The target was a bacterial polymerase beta nucleotidyltransferase domain-containing protein, possibly just one domain of it. The site spanned a helical face and the neighboring strands and loops, and the binder was a nanobody (VHH), numbered sequentially rather than by an antibody scheme.

Target: MNKMEYRSVWDERKEEERQRRKSAIEKAELVAKVLKDKYHAKETILFGSLVSRPDFLWCGTDIDLLVKGLNSKKYFKILAEVSALAHPFQIDLIPFEKAMSPIKKRALKEGLRI

Starting nanobody: QVQLVESGGGLVQAGGSLRLSCAASGSTSSIKFRGWYRQAPGKERELVAAINVRYGIPYYADSVKGRFTISRDNAKNTVYLQMNSLKPEDTAVYYCAALVGGGITSYWGQGTQVTVSS

Predicted starting complex, target first:
């Protein structure tokens, strides 16, 4: 395999990763809008691998959202709806009020408010 | 692909305690929540408690908050339900459950009877 073919394969993989990340962020933004508009969430923070580890790894493309003001009585109903919107990506929907302090601190420092 | 085995059910007097266990085996990578449902005669199956596998965040039905505690042992791939201050209305068949994305229950145990006498 010559240099040109080696670079072409590596460049194609990098582009595929970039497009997958862009799609996941777009889905996260769609989910955040539904949470705010329909379910009156006060704030949504995207965190985890989509934000903290953008150039590595294959590690999952799960959408991790920390959400302030989510109605806990409707949690699983809301999760089902936003999970369908996020397809094909998996979503972790984390109520801010139930999250442990290390998760809160990391998301507030490193997360993207959407 | 996933098998769930419950244990710990039985007969107990009101005010007593029971601890349910649910061991999971098989390919568990798609599981987002582990939890417990219950079904009393003539009623719909209802969620009792669930725990987010990745973050360990528990969720409880209002009827059991403060009395039941869900916990996990990741090394044993086992989830526990500690049931304290049991009431006759807690009498039901309790089902261990595993939920995939969207909170959809994809796997059920066979159920274990819990009976709380007056």

All structures and outcomes here came from prediction rather than measurement, so real binding may differ.

## Mutant 1: G56D

Binder G56, in CDR2, had no consistent contact with the target. G56D was expected to leave the complex about as stable as before. The aspartate found no partner either, which probably explained the tolerance. The starting design remained the running best.

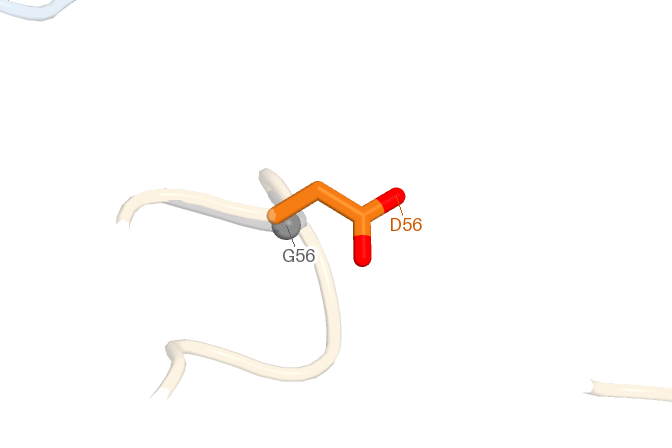
G56D, with no target residue near enough to draw; close-ups show old side chains in gray, new ones in orange and target residues in blue. Throughout, dashed lines are the polar contacts of just the one model drawn; the text follows the consensus of the predictions, so the two can differ.

## Mutant 2: F33V/R54K/Y59R/L99I

Binder F33 lay against target Y75, F76 and L79, while R54 formed salt bridges to target D62, D64 and D92. Binder Y59 hydrogen-bonded to target Y75 and leaned on Y75, F76, P95 and K98; binder L99 also met F76.

The change hurt predicted binding badly, and the nanobody could not be placed reliably. Losing aromatic packing was a plausible cause, though no single edit could be blamed.

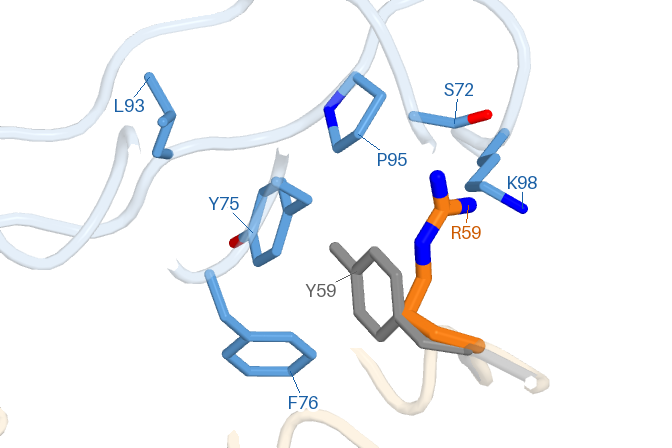
Y59R overlaid on the earlier pose, near target Y75, F76, P95 and K98.

## Mutant 3: F33L/N52D/Y59R/G102I

Besides the aromatics F33 and Y59, this edited binder N52, which grazed target D92 and I94, and G102, which skimmed target L79, A80 and S83. The modelled hold was far weaker, with no dependable pose. An aspartate beside target D92 might have been repelled, but the other edits confounded that reading.

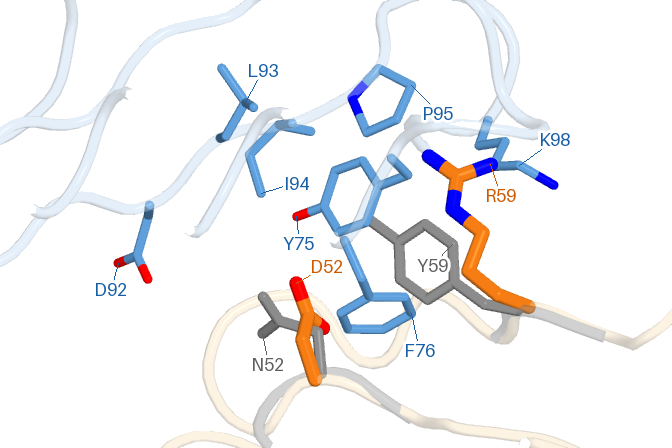
Y59R and N52D overlaid on the earlier pose, near target Y75, F76, D92 and I94.

## Mutant 4: N52Q

Binder N52 only brushed target D92 and I94. The predicted verdict on N52Q was neutral. Glutamine reached target Y75 and L93 too, but every contact stayed faint. The longer amide apparently fitted without adding much, and the running best stood.

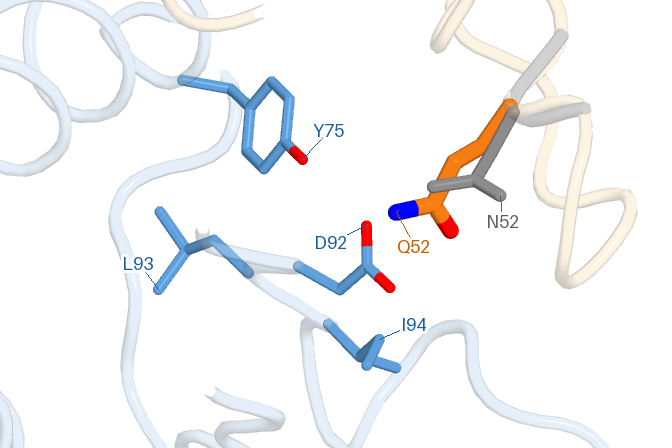
N52Q beside target Y75, D92, L93 and I94.

## Mutant 5: G102N

Binder G102, in CDR3, sat lightly against target L79, A80 and S83. G102N was expected to weaken the complex greatly. Asparagine made only glancing contact with target A80, S83 and Q90. Those contacts did not explain the loss; perhaps the loop needed glycine's small size or backbone freedom.

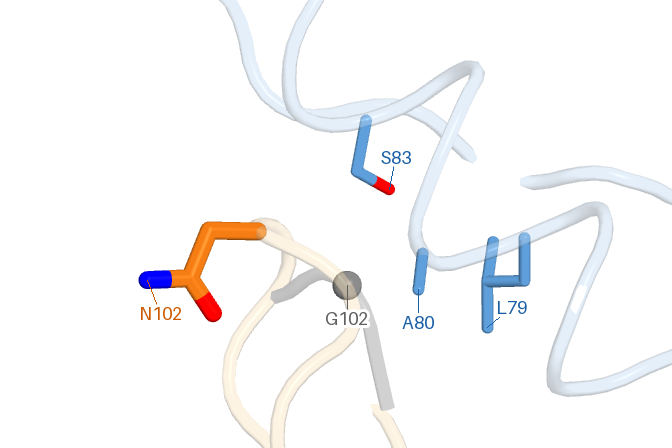
G102N beside target L79, A80 and S83.

## Mutant 6: P58W

Binder P58 just reached target K98. Tryptophan here was very damaging to predicted binding and left the docking uncertain. So faint a contact hardly accounted for that. Proline may instead have shaped the backbone between binder I57 and Y59, which both rested on the target.

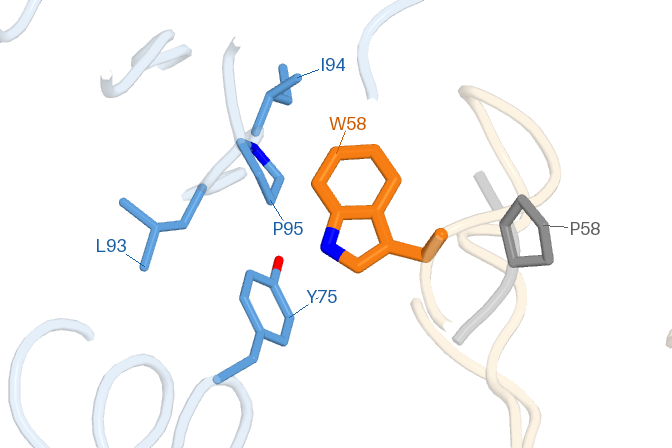
P58W near target Y75, L93, I94 and P95.

## Mutant 7: F33L

Binder F33, in CDR1, nestled among target Y75, F76 and L79. With leucine, the computed hold was much weaker and no trustworthy pose emerged. Hydrophobicity alone seemed insufficient, as this patch probably needed a broad, flat ring. This edit could by itself have accounted for mutant 3.

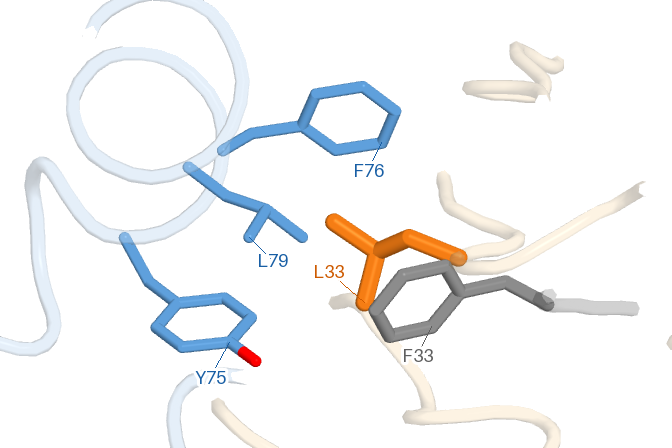
F33L facing target Y75, F76 and L79.

## Mutant 8: R54M

Binder R54 paired with the target's acidic cluster of D62, D64 and D92. The predicted verdict was a large loss, with the binder's placement unresolved. Methionine kept a long side chain but no charge, presumably leaving those carboxylates poorly compensated.

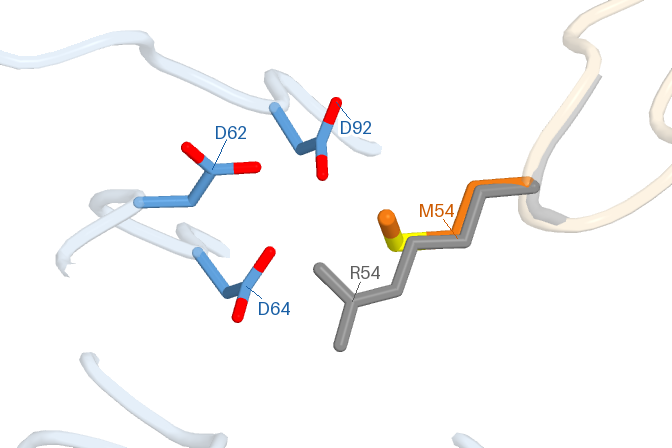
R54M overlaid on the earlier pose, beside target D62, D64 and D92.

## Mutant 9: N52L

Binder N52 lay at the edge of target D92 and I94. N52L was expected to destabilize the complex severely, and it gave no reliable pose. Since glutamine had been tolerated, the likely trouble was a branched, nonpolar group beside the target carboxylate.

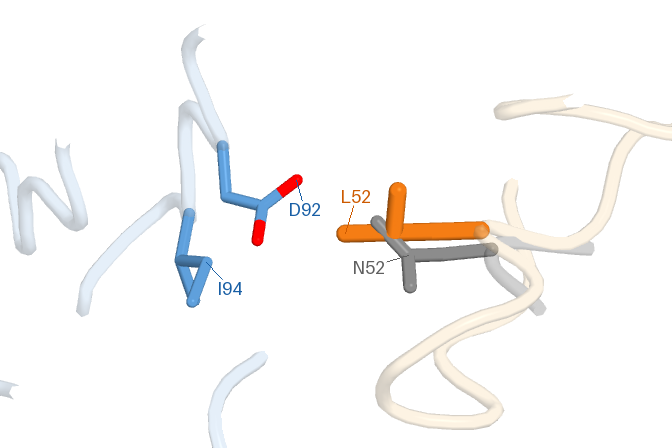
N52L next to target D92 and I94.

## Mutant 10: K32R/N52Q/G56D/I104L

Binder K32 formed salt bridges to target D62 and D92 and rested against Q90. Binder N52 grazed target D92 and I94, while G56 and I104 had no lasting contacts.

The combination helped predicted binding and became the running best. Binder R32 kept the lysine's partners, Q52 hydrogen-bonded to target D92, and L104 settled against target S83 and A84. The backbone of binder G101 also gained a hydrogen bond to target Q90, while D56 still had no partner.

N52Q and G56D had each been neutral alone, so the gain may have come from K32R, I104L or edits cooperating.

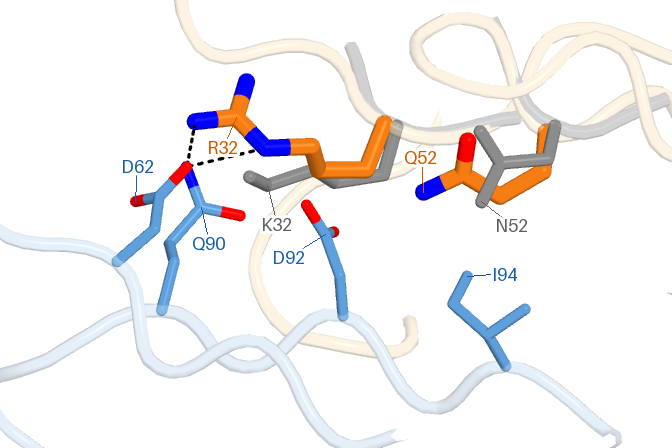
K32R and N52Q with target D62, Q90, D92 and I94.

## Mutant 11: Y59K

In the running best, binder Y59 hydrogen-bonded to target Y75 and lay against Y75, F76 and K98. The Y59K variant's modelled hold was far weaker.

Lysine still touched target Y75 and F76, but its hydrogen bond went to the backbone of target S72. Both it and binder I57 lost contact with target K98. A flexible cation probably replaced the ring poorly, especially near a target lysine.

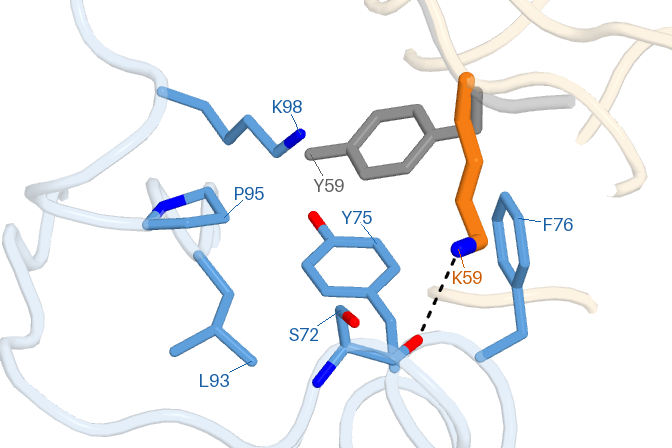
Y59K among target S72, Y75, F76 and K98.

## Mutant 12: F33V

Binder F33 still covered target Y75, F76 and L79. For valine, the predicted verdict was a heavy loss, without a credible pose. Like leucine, it presumably could not fill the ring's space.

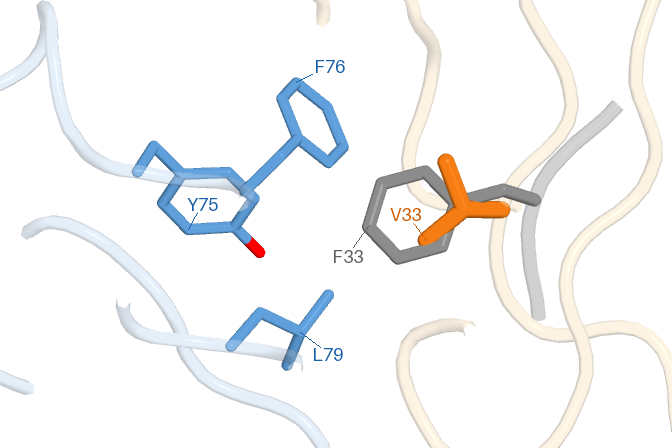
F33V facing target Y75, F76 and L79.

## Mutant 13: R32N/Y55E/V100T/G101E

Binder R32 paired with target D62 and D92. Binder Y55 lay against target F47, D92, I94 and I103 and hydrogen-bonded to D64. Binder V100 brushed target Q90, which G101 bonded through its backbone.

These edits were expected to weaken the complex sharply, and its arrangement became uncertain. Removing a positive charge and adding negative ones near an acidic patch was a likely cause, though none was tested separately.

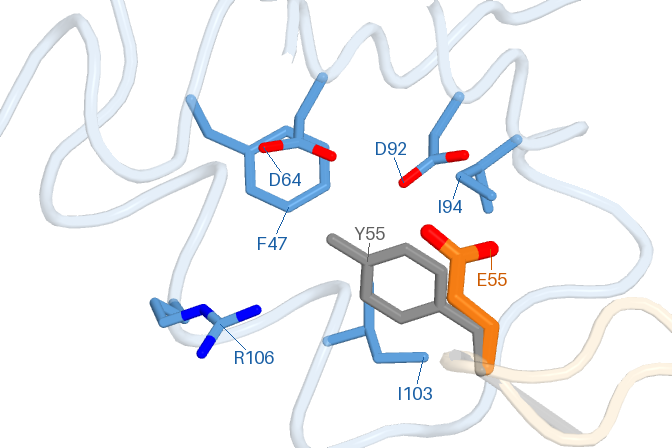
Y55E overlaid on the earlier pose, near target F47, D64, D92, I94 and I103.

## Mutant 14: T28I/R34M/Q52Y/G101Y

Binder T28 and R34 had no persistent target contacts, whereas Q52 hydrogen-bonded to target D92 and G101's backbone to target Q90. The change hurt predicted binding greatly and yielded no convincing pose. The tyrosines may have crowded the interface, but indirect effects from the other edits were also possible.

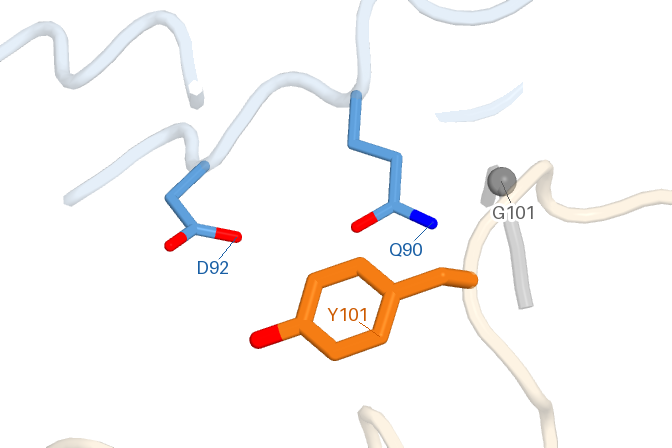
G101Y near target Q90 and D92.

## Mutant 15: S30R

Binder S30 made a backbone hydrogen bond to target Q90. With arginine, the predicted hold was stronger, and S30R joined the running best. The backbone bond survived and the residue now also lay against Q90, so the longer side chain probably helped by adding contact surface.

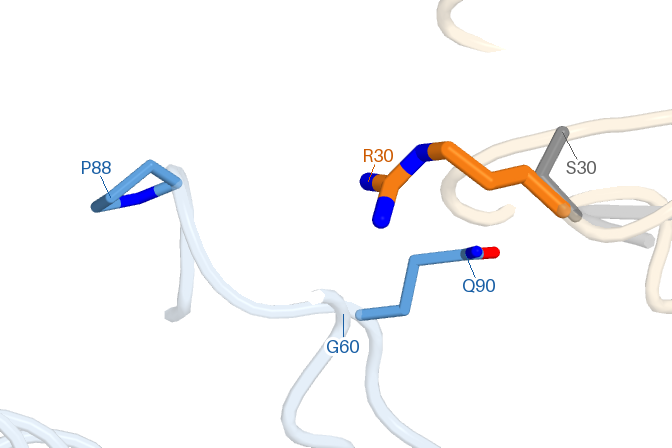
S30R with target G60, P88 and Q90.

## Mutant 16: G101N

Binder G101 likewise held target Q90 through its backbone. The predicted verdict was a gain, and G101N was carried forward. Asparagine kept that bond and added packing against Q90, while binder L104 re-established contact with target S83. A modest polar side chain seemed to suit this spot.

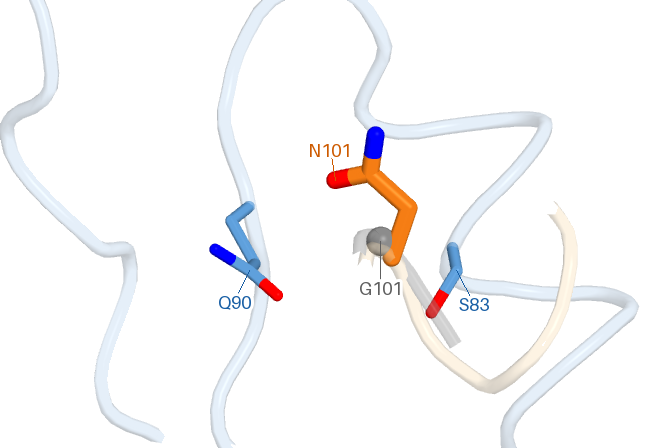
G101N beside target S83 and Q90.

## Mutant 17: R32N/R54L/Y55F/Y59R

Binder R32 and R54 supplied the salt bridges to the target's aspartates. Binder Y55 hydrogen-bonded to target D64, and Y59 to target Y75, with both rings against hydrophobic surface.

This set was expected to weaken the complex drastically, and no well-defined pose remained. The earlier R54M and Y59K losses made positions 54 and 59 suspects, but the cost of each edit was unknown.

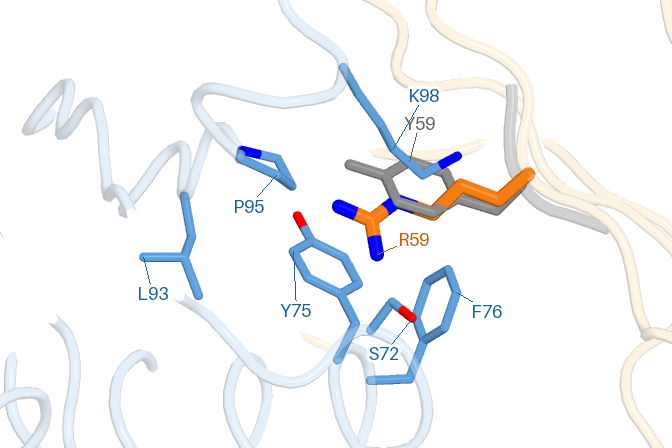
Y59R overlaid on the earlier pose, near target Y75, F76, P95 and K98.

## What the target wanted

The best design was mutant 16, carrying S30R/K32R/N52Q/G56D/G101N/I104L. It had a confidently modelled interface and was predicted to bind far better than the start.

Final nanobody: QVQLVESGGGLVQAGGSLRLSCAASGSTSRIRFRGWYRQAPGKERELVAAIQVRYDIPYYADSVKGRFTISRDNAKNTVYLQMNSLKPEDTAVYYCAALVNGGLTSYWGQGTQVTVSS

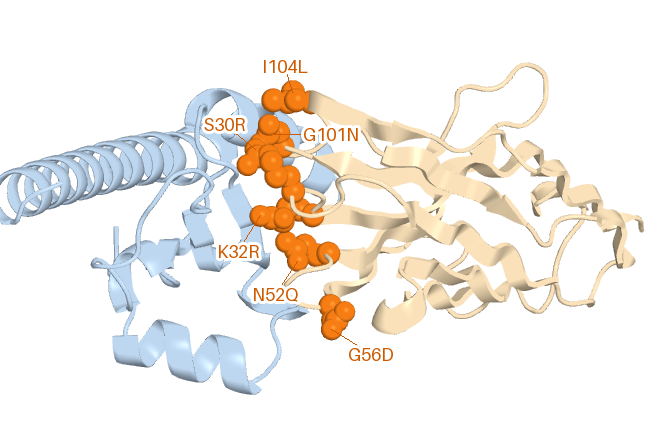
The final complex, with the target pale blue, the binder pale orange and side chains differing from the start as orange spheres.

The predictions favored positive charge at binder 32 and 54, facing target D62, D64 and D92, with a polar amide at 52. They favored aromatic rings at binder F33 and Y59 over the target's Y75/F76 patch, supported by binder L47 and I57. Binder Y55 linked the acidic cluster to hydrophobic target F47, I94 and I103, though it was never edited alone.

The individually demonstrated gains came around target Q90, where binder R30 and N101 added packing while preserving backbone hydrogen bonds. Binder L104 added contact with target S83 and A84, of uncertain value on its own.

The predictions argued against smaller aliphatic residues at binder 33, losing the charge at 54, leucine at 52 and lysine at 59. They also favored keeping binder P58 and G102, where the substitutions tried were costly even though the original residues scarcely met the target.